Side-chain swaps in a minibinder against an acyl-CoA thioesterase

The target is an acyl-CoA thioesterase from Balneatrix alpica.

Target sequence: MPRLRLTLPTLPFHSLIRVQIQDINYGNHLSNGALLNLLHELRVRWLSAGGFSEMDLGGCGMILADVAIQFRAEAFYADELEGSLGVSELDQHGCVLQYRLRRCQDQQEVALAQSSILAFDYQSRGKAPLPPAFAAYCRQFKTD

Starting binder: MELTFEEVREILARLFDEYGLMAVYIYNPFLDPEYQVFIFERDEDGNYIFASSKSFRTLEELHEFVERLLEEYDRLR

The two are predicted to dock like this:
């Protein structure tokens, strides 16, 4: 039985991600490092859809405080994964993002994840208030 | 004994709060040990640079790793 349990609601943002040959380790399946890269890609796609980037949330950038990941199944070259993303917490300085990767062909959950995001001013190199436009974007993707 | 996400997060928060270290916590039941933590520094351009990692089975092992890492960063301060 897995010891870490992430329980996630339905997540409102969706994007399709294909497992590439560079994502595959010596054992012919998705590596831990490659999974981090797929979650990063999903996050960047979500930000881009709102007109944002990790360096520009509309007044400052962002940093990650932490990431938690639970593998649920192995994934292989050329698997098509449905990535989904949502916002579970939101305050004046940041938010928590939730992620799900699910294999399209059999609906197997491959991984669940969560990351803590903080607004960050790269000029002053310090914590910043979350820009209002980005906070509004986050609210569109809040999970119940 | 089951490790909750919240227990792990609380232990790792000290690394971020004191030194700005970003922690990635992974449960992978296909590995042994099944738990891993990866620690990253940020460079001046915002890139994440690998600093350290630990594979573990218990909360005590994670505590020992974090305390050792904090001592190391205290000496560099």
């Amino acid at each position: 039985m897995p010891r870490l349990r992430l329980t996630l609601p339905t997540l409102p943002f969706h994007s399709l991600i294909r497992v590439q040959i560079q994502d595959i380790n010596y054992g012919n399946h998705l590596s831990n490092g490659a999974l981090l890269n797929l979650l990063h890609e999903l996050r960047v796609r979500w930000l881009s859809a709102g007109g944002f980037s990790e360096m520009d949330l509309g007044g400052c950038g962002m940093i990650l405080a932490d990431v938690a990941i639970q593998f649920r199944a192995e994934a292989f070259y050329a698997d098509e994964l449905e990535g989904s993303l949502g916002v579970s917490e939101l305050d004046q300085h940041g938010c928590v993002l939730q992620y799900r990767l699910r294999r399209c062909q059999d609906q197997q959950e491959v991984a669940l994840a969560q990351s803590s995001i903080l607004a960050f001013d790269y000029q002053s190199r310090g914590k910043a208030p979350l820009p209002p436009a980005f906070a509004a974007y986050c609210r569109q993707f809040k999970t119940d | 004994m089951e490790l909750t996400f919240e227990e792990v997060r609380e232990i790792l928060a000290r690394l971020f709060d004191e030194y700005g270290l970003m922690a990635v916590y992974i449960y992978n039941p296909f590995l042994d040990p099944e738990y891993q933590v990866f620690i990253f520094e940020r460079d001046e351009d915002g890139n994440y640079i690998f600093a350290s990692s630990k594979s573990f089975r218990t909360l005590e092992e994670l505590h020992e790793f974090v305390e050792r890492l904090l001592e190391e960063y205290d000496r560099l301060r």

All structures and binding effects here come from computation, and none from measurement.

Is swapping the binder's Arg9 to Tyr a neutral change for binding? No, it is predicted to be detrimental, so the starting design remains the parent, the best design so far. From the first helix, Arg9 forms a salt bridge with the target's Asp66 and a hydrogen bond to its Ser116. Tyr hydrogen-bonds to both but has no positive charge, which probably makes it a poorer partner for the aspartate.

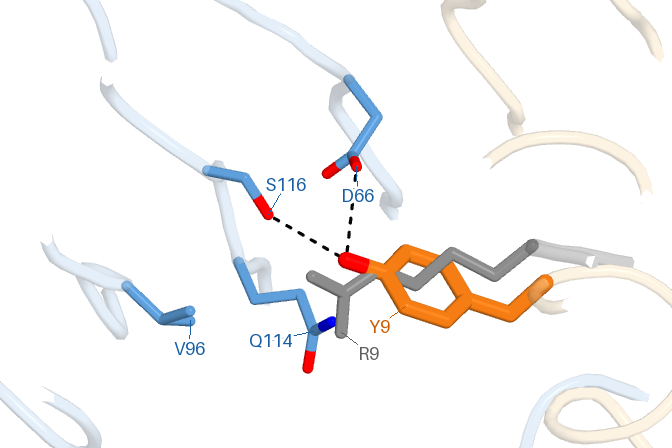
Arg9 to Tyr near target Asp66 and Ser116, with the old side chain gray, the new one orange and target residues blue. Dashes in these pictures mark polar contacts in a single prediction; the text counts only contacts that most of the models share.

What is the expected effect of Met1 to Gly, Met22 to Ile and Phe30 to Lys together? They are expected to diminish binding greatly, and the parent stays. Position 1 has no lasting target contact either way. In the binder's first strand, Met22 lies across the target's Leu64, Ala65 and Asp66, and the shorter Ile misses Asp66. In a binder loop, Phe30 covers target Arg72, Ala73 and Glu74, whereas Lys keeps only Glu74, adding a salt bridge. The binder's Asn28 also loses its hydrogen bond to target Asn32. The new charge pair seems not to repay these losses, though the blame cannot be divided.

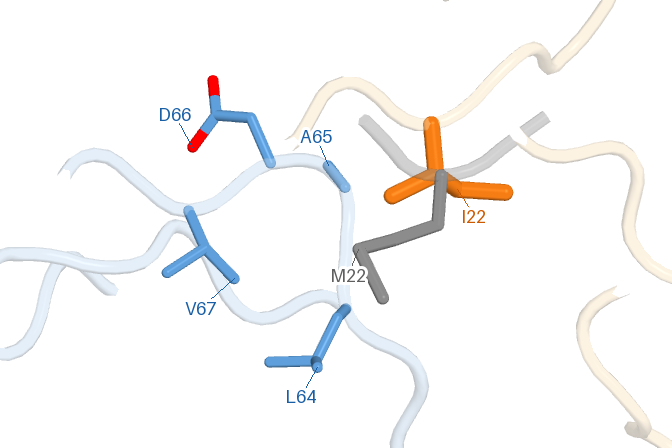
Met22 to Ile, with target Leu64, Ala65, Asp66 and Val67.

Are Phe16 to Glu, Tyr27 to Leu and Phe30 to Leu likely to hurt the interaction? Yes, the predicted loss is large, and the variant is dropped. Phe16, in the first helix, rests against the target's Ile63, Ala65 and Leu118. Glu keeps only Ala65 and forms a salt bridge with target Lys127. Leu27 preserves the strand's backbone hydrogen bonds but trades target Pro2 for Leu4, while Leu30 gives up target Arg72 and Ala73 and picks up Phe71. Losing aromatic surface in several places is a plausible cause.

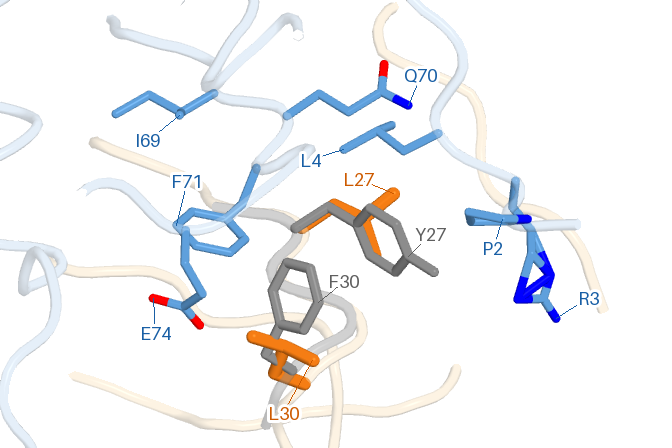
Tyr27 to Leu and Phe30 to Leu, with target Pro2, Leu4, Gln70, Phe71 and Glu74.

Is Phe5 to Leu neutral as far as binding goes? Yes, it is predicted to be about neutral, and the parent is kept. Near the start of the binder's first helix, Phe5 meets the target's Leu4, Leu6, Ala68 and Gln114. Leu reaches all but Ala68, which suggests that this largely nonpolar patch does not require a ring.

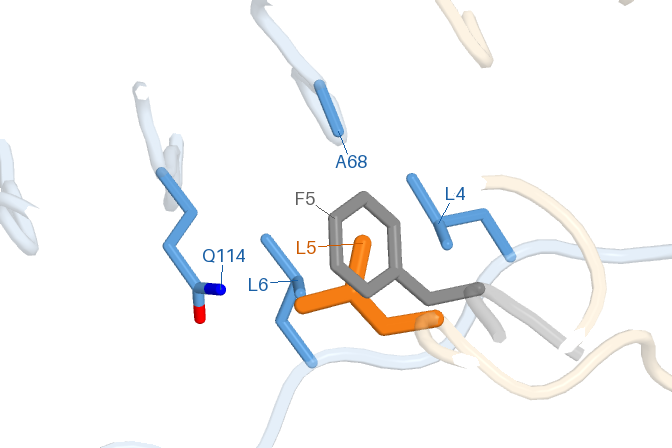
Phe5 to Leu, with target Leu4, Leu6, Ala68 and Gln114.

In short, what should Gln36 to Glu do to binding? It is expected to enhance it, and this variant becomes the parent. From the binder's second strand, both Gln and Glu hydrogen-bond to the target's Asn32. A carboxylate may accept that bond more strongly than a neutral amide does. Small adjustments could also help, as binder Tyr27 gains contact with target Arg3, and binder Phe30 with target Phe71.

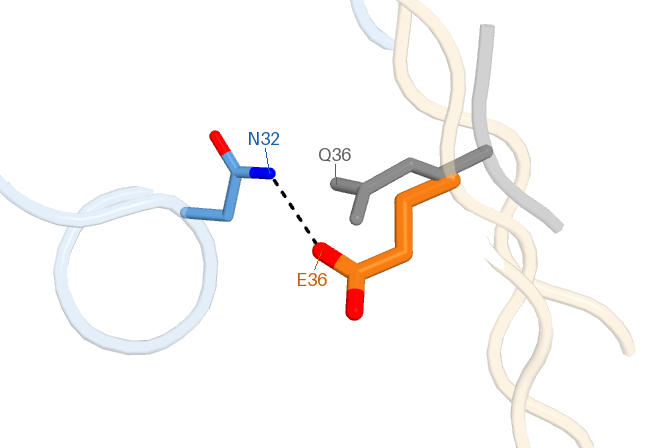
Gln36 to Glu, with target Asn32.

Would Glu10 to Ala, Phe16 to His and Leu59 to Phe harm the interaction? No, predicted binding stays about the same, and the swaps are not kept. Position 10 makes no lasting target contact. His16 gives up the target's Ile63 and Leu118, but retains Ala65 and hydrogen-bonds to the backbone of Leu64. In the binder's second helix, position 59 shifts from target Pro2 to Arg3. The new hydrogen bond may offset the lost nonpolar contact.

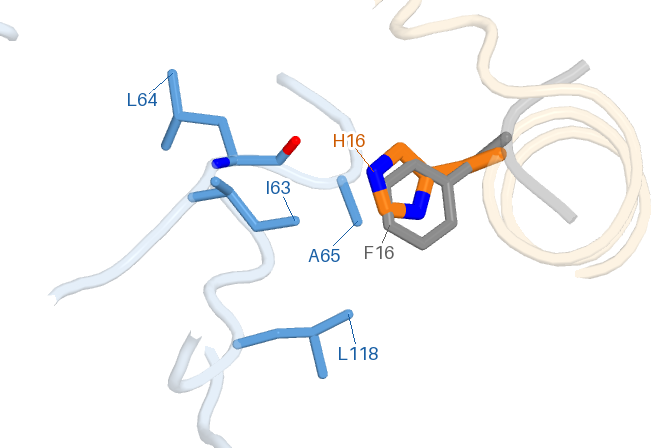
Phe16 to His, with target Ile63, Leu64, Ala65 and Leu118.

Is Leu59 to Phe neutral on its own? Yes, the prediction hardly moves, and the parent stands. Leu59 sits against the target's Pro2, while Phe only grazes its Met1 and Pro2. The binder's Tyr35 and Phe56 pick up contact with target Met1. Such reshuffling around the tip of the target chain appears to matter little.

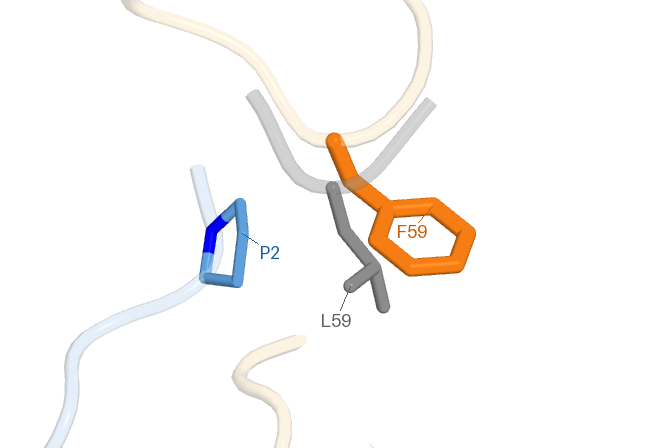
Leu59 to Phe, with target Pro2.

What effect is expected from Val24 to Ile? It is expected to diminish binding, so Val stays. Both side chains reach from the binder's first strand to the target's Leu36 and Val67. However, binder Ile26 loses target Phe71, and binder Tyr35 loses target Arg3. The site may already be full, so that an extra methyl group nudges nearby residues out of place.

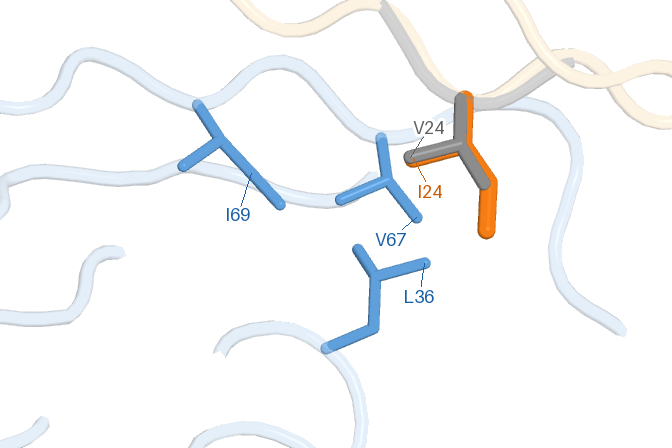
Val24 to Ile, with target Leu36, Val67 and Ile69.

Is the combination of Phe5 to Met, Leu21 to Tyr and Asn28 to Ala likely to hurt? Yes, it is predicted to hurt badly and is discarded. In this parent, Phe5 touches the target's Leu6, Ala68, Val96 and Gln114, whereas Met reaches only Leu4 and Ala68. Tyr21 loses the faint contact Leu21 has with target Ala65. Ala28 stays beside target Phe71 but cannot hydrogen-bond to Asn32. The binder's Ile26 and Pro29 also let go of that Phe71, which suggests a loosened loop, though no single swap can be blamed.

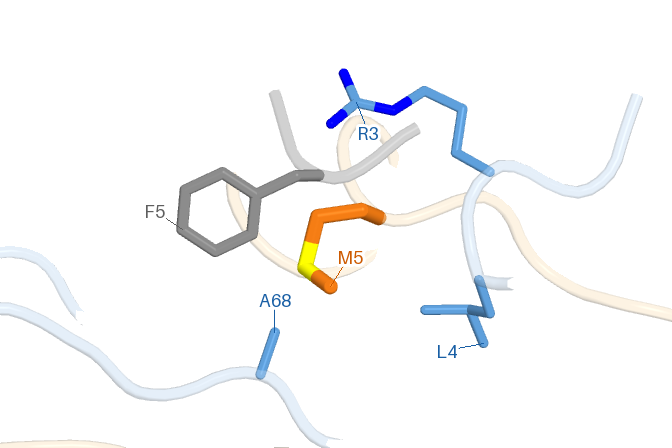
Phe5 to Met, with target Arg3, Leu4 and Ala68, and the old binder overlaid on the new pose.

Does Glu34 to Gly leave binding unchanged? No, it is predicted to be detrimental and is not carried forward. This binder loop residue only brushes the target's Met1, and Gly makes no lasting contact. Binder Tyr27 also loses target Arg3. These small changes explain little, but glycine may make the loop too flexible.

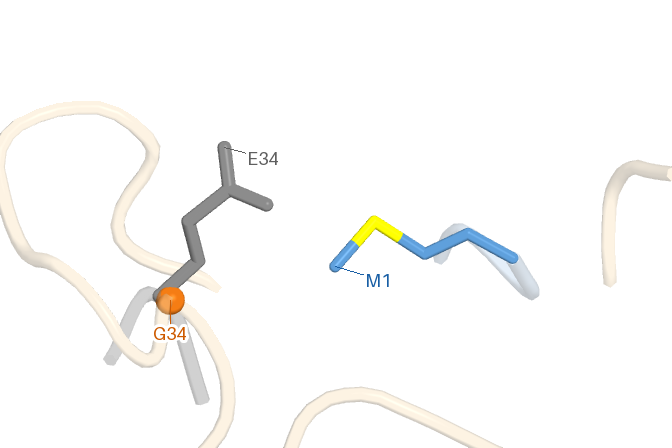
Glu34 to Gly, with target Met1.

What is the expected effect of Ala23 to Val? Essentially none is expected, and the parent is retained. This position in the binder's first strand holds the target's Val67 through a backbone hydrogen bond, which either residue can make. Elsewhere, binder Phe38 gains target Gly33 and Leu36, binder Asp45 pairs with target Arg125, and binder Phe5 loses target Gln114, to no apparent net benefit.

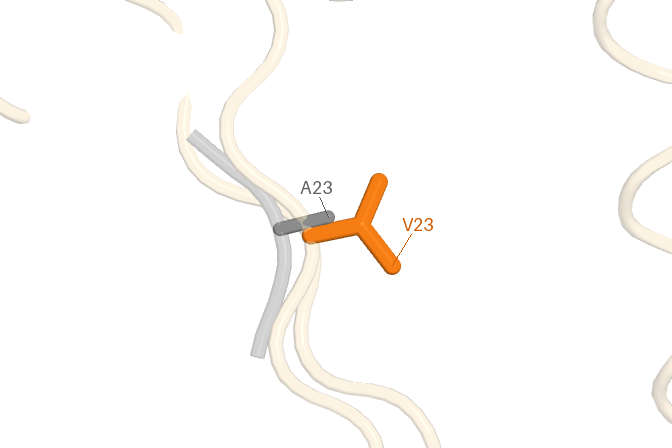
Ala23 to Val, with no target residue near enough to be drawn.

Is Leu3 to Asp likely to weaken the interaction? Yes, it is predicted to, so Leu is kept. In the parent, this residue in the binder's opening loop leans on the target's Pro2 and makes backbone hydrogen bonds with its Arg3 and Arg5. Asp holds none of these, despite the nearby positive charges. The nonpolar side chain probably keeps the backbone in position to pair.

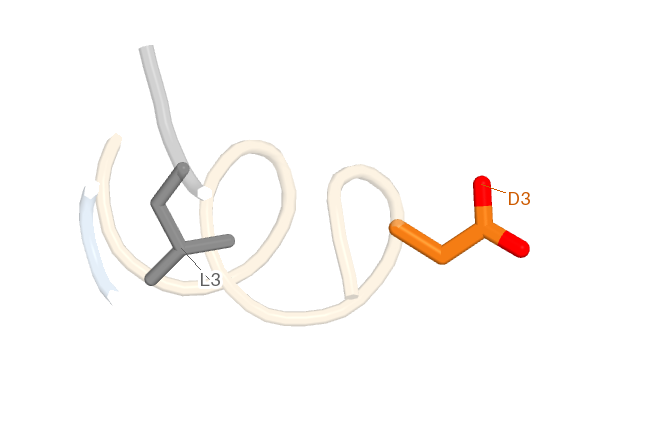
Leu3 to Asp, with the old binder overlaid on the new pose and no target residue near enough to be drawn.

Are Phe5 to Leu, Asn28 to Asp and Tyr48 to Phe neutral together? No, they are predicted to be very detrimental, and the parent stays. Leu5 touches only the target's Leu4. Asp28 remains against target Phe71 but loses the hydrogen bond to Asn32, as does binder Glu36. In the third strand, Phe48 lacks the hydroxyl with which Tyr binds the backbone of target Leu64. Since Leu5 alone is tolerated in the starting design, the lost hydrogen bonds are the likelier cause.

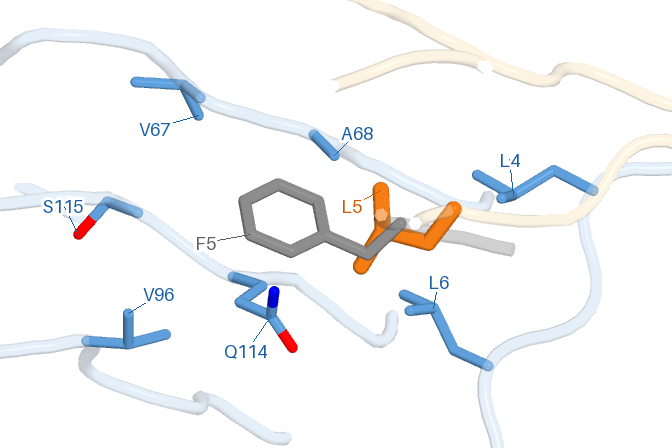
Phe5 to Leu, with target Leu4, Leu6, Ala68, Val96 and Gln114.

What should we expect from Phe5 to Trp, Glu36 to Lys and Arg57 to Lys? Little effect on binding is expected, and the parent is unchanged. Trp5 keeps the target's Ala68 and reaches Asp66, leaving Leu6, Val96 and Gln114. Lys36 only skims target Asn32, with no hydrogen bond, and the binder's loop position 57 loses a marginal contact with target Met1. A gain from one swap could be masking a loss from another.

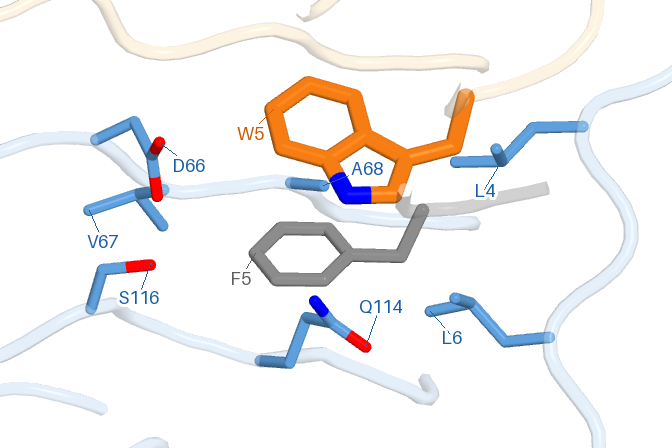
Phe5 to Trp, with target Leu4, Leu6, Asp66, Ala68 and Gln114.

Are Glu2 to Tyr, Val24 to Met and Ile26 to Asn likely to do harm? Yes, predicted binding falls sharply, and the variant is set aside. Tyr2 adds the target's Arg3 to an existing contact with Arg5, and Met24 still meets target Leu36 and Val67. Ile26 nestles among target Asn32, Ile69 and Phe71, whereas Asn scarcely reaches Asn32 and Ile69. Binder Phe30 also loses target Arg72 and Glu74, and binder Glu36 its hydrogen bond. A polar group at this central, mostly nonpolar site is a likely culprit, but crowding by Met24 may contribute.

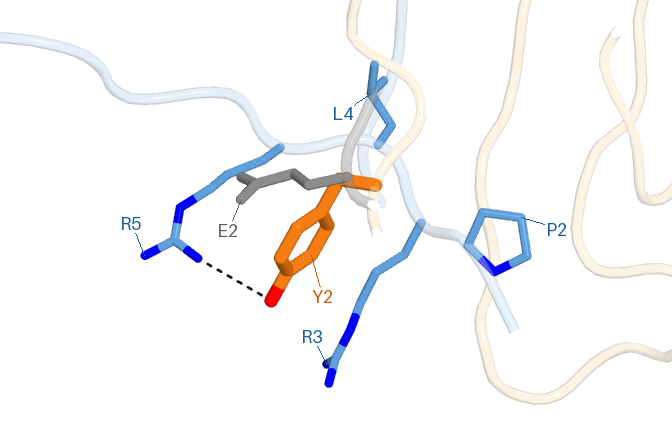
Glu2 to Tyr, with target Pro2, Arg3, Leu4 and Arg5.

Is Glu36 to Lys neutral by itself? No, it is predicted to be detrimental, so Glu stays. Lys has no lasting contact with the target's Asn32. Unlike Gln and Glu, its side chain cannot accept a hydrogen bond, which may be what this site needs. In the earlier variant containing Lys36, Trp5 or Lys57 may therefore have compensated.

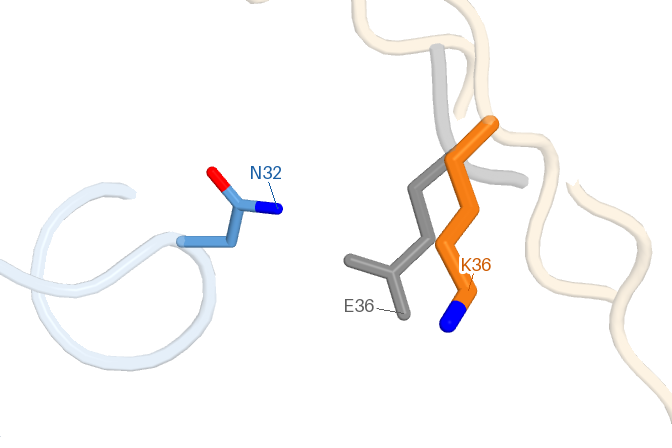
Glu36 to Lys, with target Asn32.

What is the expected effect of Glu7 to Asp, Phe16 to His and Leu59 to Phe? They are expected to enhance binding, and all three pass into the new parent. His16 again exchanges the target's Ile63 and Leu118 for a hydrogen bond to its Leu64 backbone, and Phe59 moves from target Pro2 to Arg3. Binder Phe38 gains target Gly33. Position 7, in the first helix, has no lasting target contact with either side chain. The same His16 and Phe59 give no predicted gain alongside Ala10, so the contacts do not explain the improvement, and no one swap earns the credit.

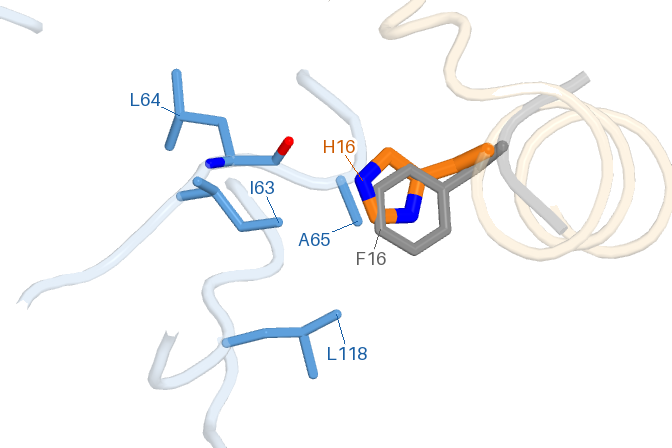
Phe16 to His, with target Ile63, Leu64, Ala65 and Leu118.

Would Phe30 to Leu, Leu31 to Phe and Phe40 to Leu hurt the interaction? Yes, the predicted damage is large, and the parent stands. Leu30 keeps the target's Ala73 and Glu74 but loses Phe71 and Arg72. Next to it, Phe31 makes firmer contact with target Asn32. In the binder's second strand, Leu40 no longer reaches target Leu36, and neighbouring Phe38 loses target Asn32 and Gly33. The added ring apparently cannot replace the two removed.

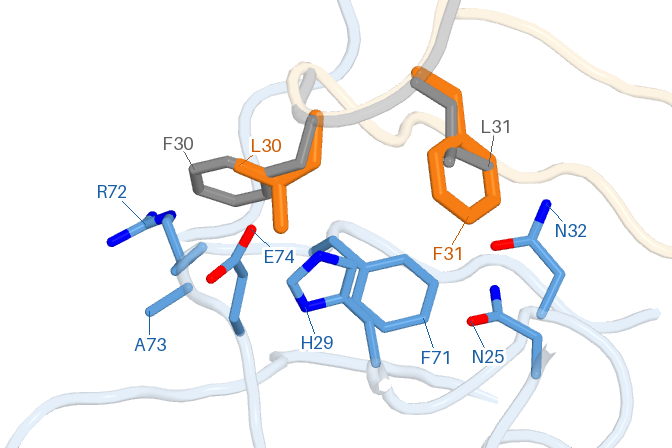
Phe30 to Leu and Leu31 to Phe, with target His29, Asn32, Phe71, Arg72, Ala73 and Glu74.

The best design overall carries Glu7 to Asp, Phe16 to His, Gln36 to Glu and Leu59 to Phe. It is predicted to bind better than the starting design, and its interface is modelled with confidence.

Final binder: MELTFEDVREILARLHDEYGLMAVYIYNPFLDPEYEVFIFERDEDGNYIFASSKSFRTFEELHEFVERLLEEYDRLR

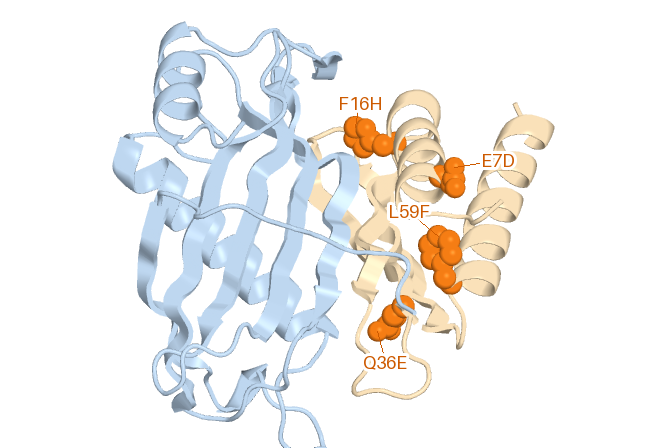
The whole final complex, with the target pale blue, the binder pale orange and side chains that differ from the start as orange spheres.

The predictions favor a binder whose strand, here residues 23 to 27, pairs with the backbone of the target's Val67, Ile69 and Phe71. That strand suits closely fitting nonpolar side chains: Val at 24, where even Ile is predicted to be worse, and probably Ile at 26 and Met at 22. Aromatic rings at binder positions 30, 38 and 40 cover the target's 71 to 74 stretch and the helix bearing its Leu36. Every variant replacing Phe30 fares far worse, although always with other swaps present.

Among polar contacts, the predictions favor Glu at binder position 36 and probably Asn at 28, both facing target Asn32. The backbone of target Leu64 takes hydrogen bonds from binder Tyr48 and His16, though Phe also serves at 16. Arg is preferred to Tyr at binder position 9, pairing with target Asp66 at the start and Glu89 in the final model. Binder positions 5, 23 and 59 tolerate the modest nonpolar swaps tried singly. The changes to avoid are Asp in place of Leu3, Gly at 34, Lys alone at 36, extra bulk at 24, and combinations that strip away aromatic cover or the hydrogen bonds to target Asn32.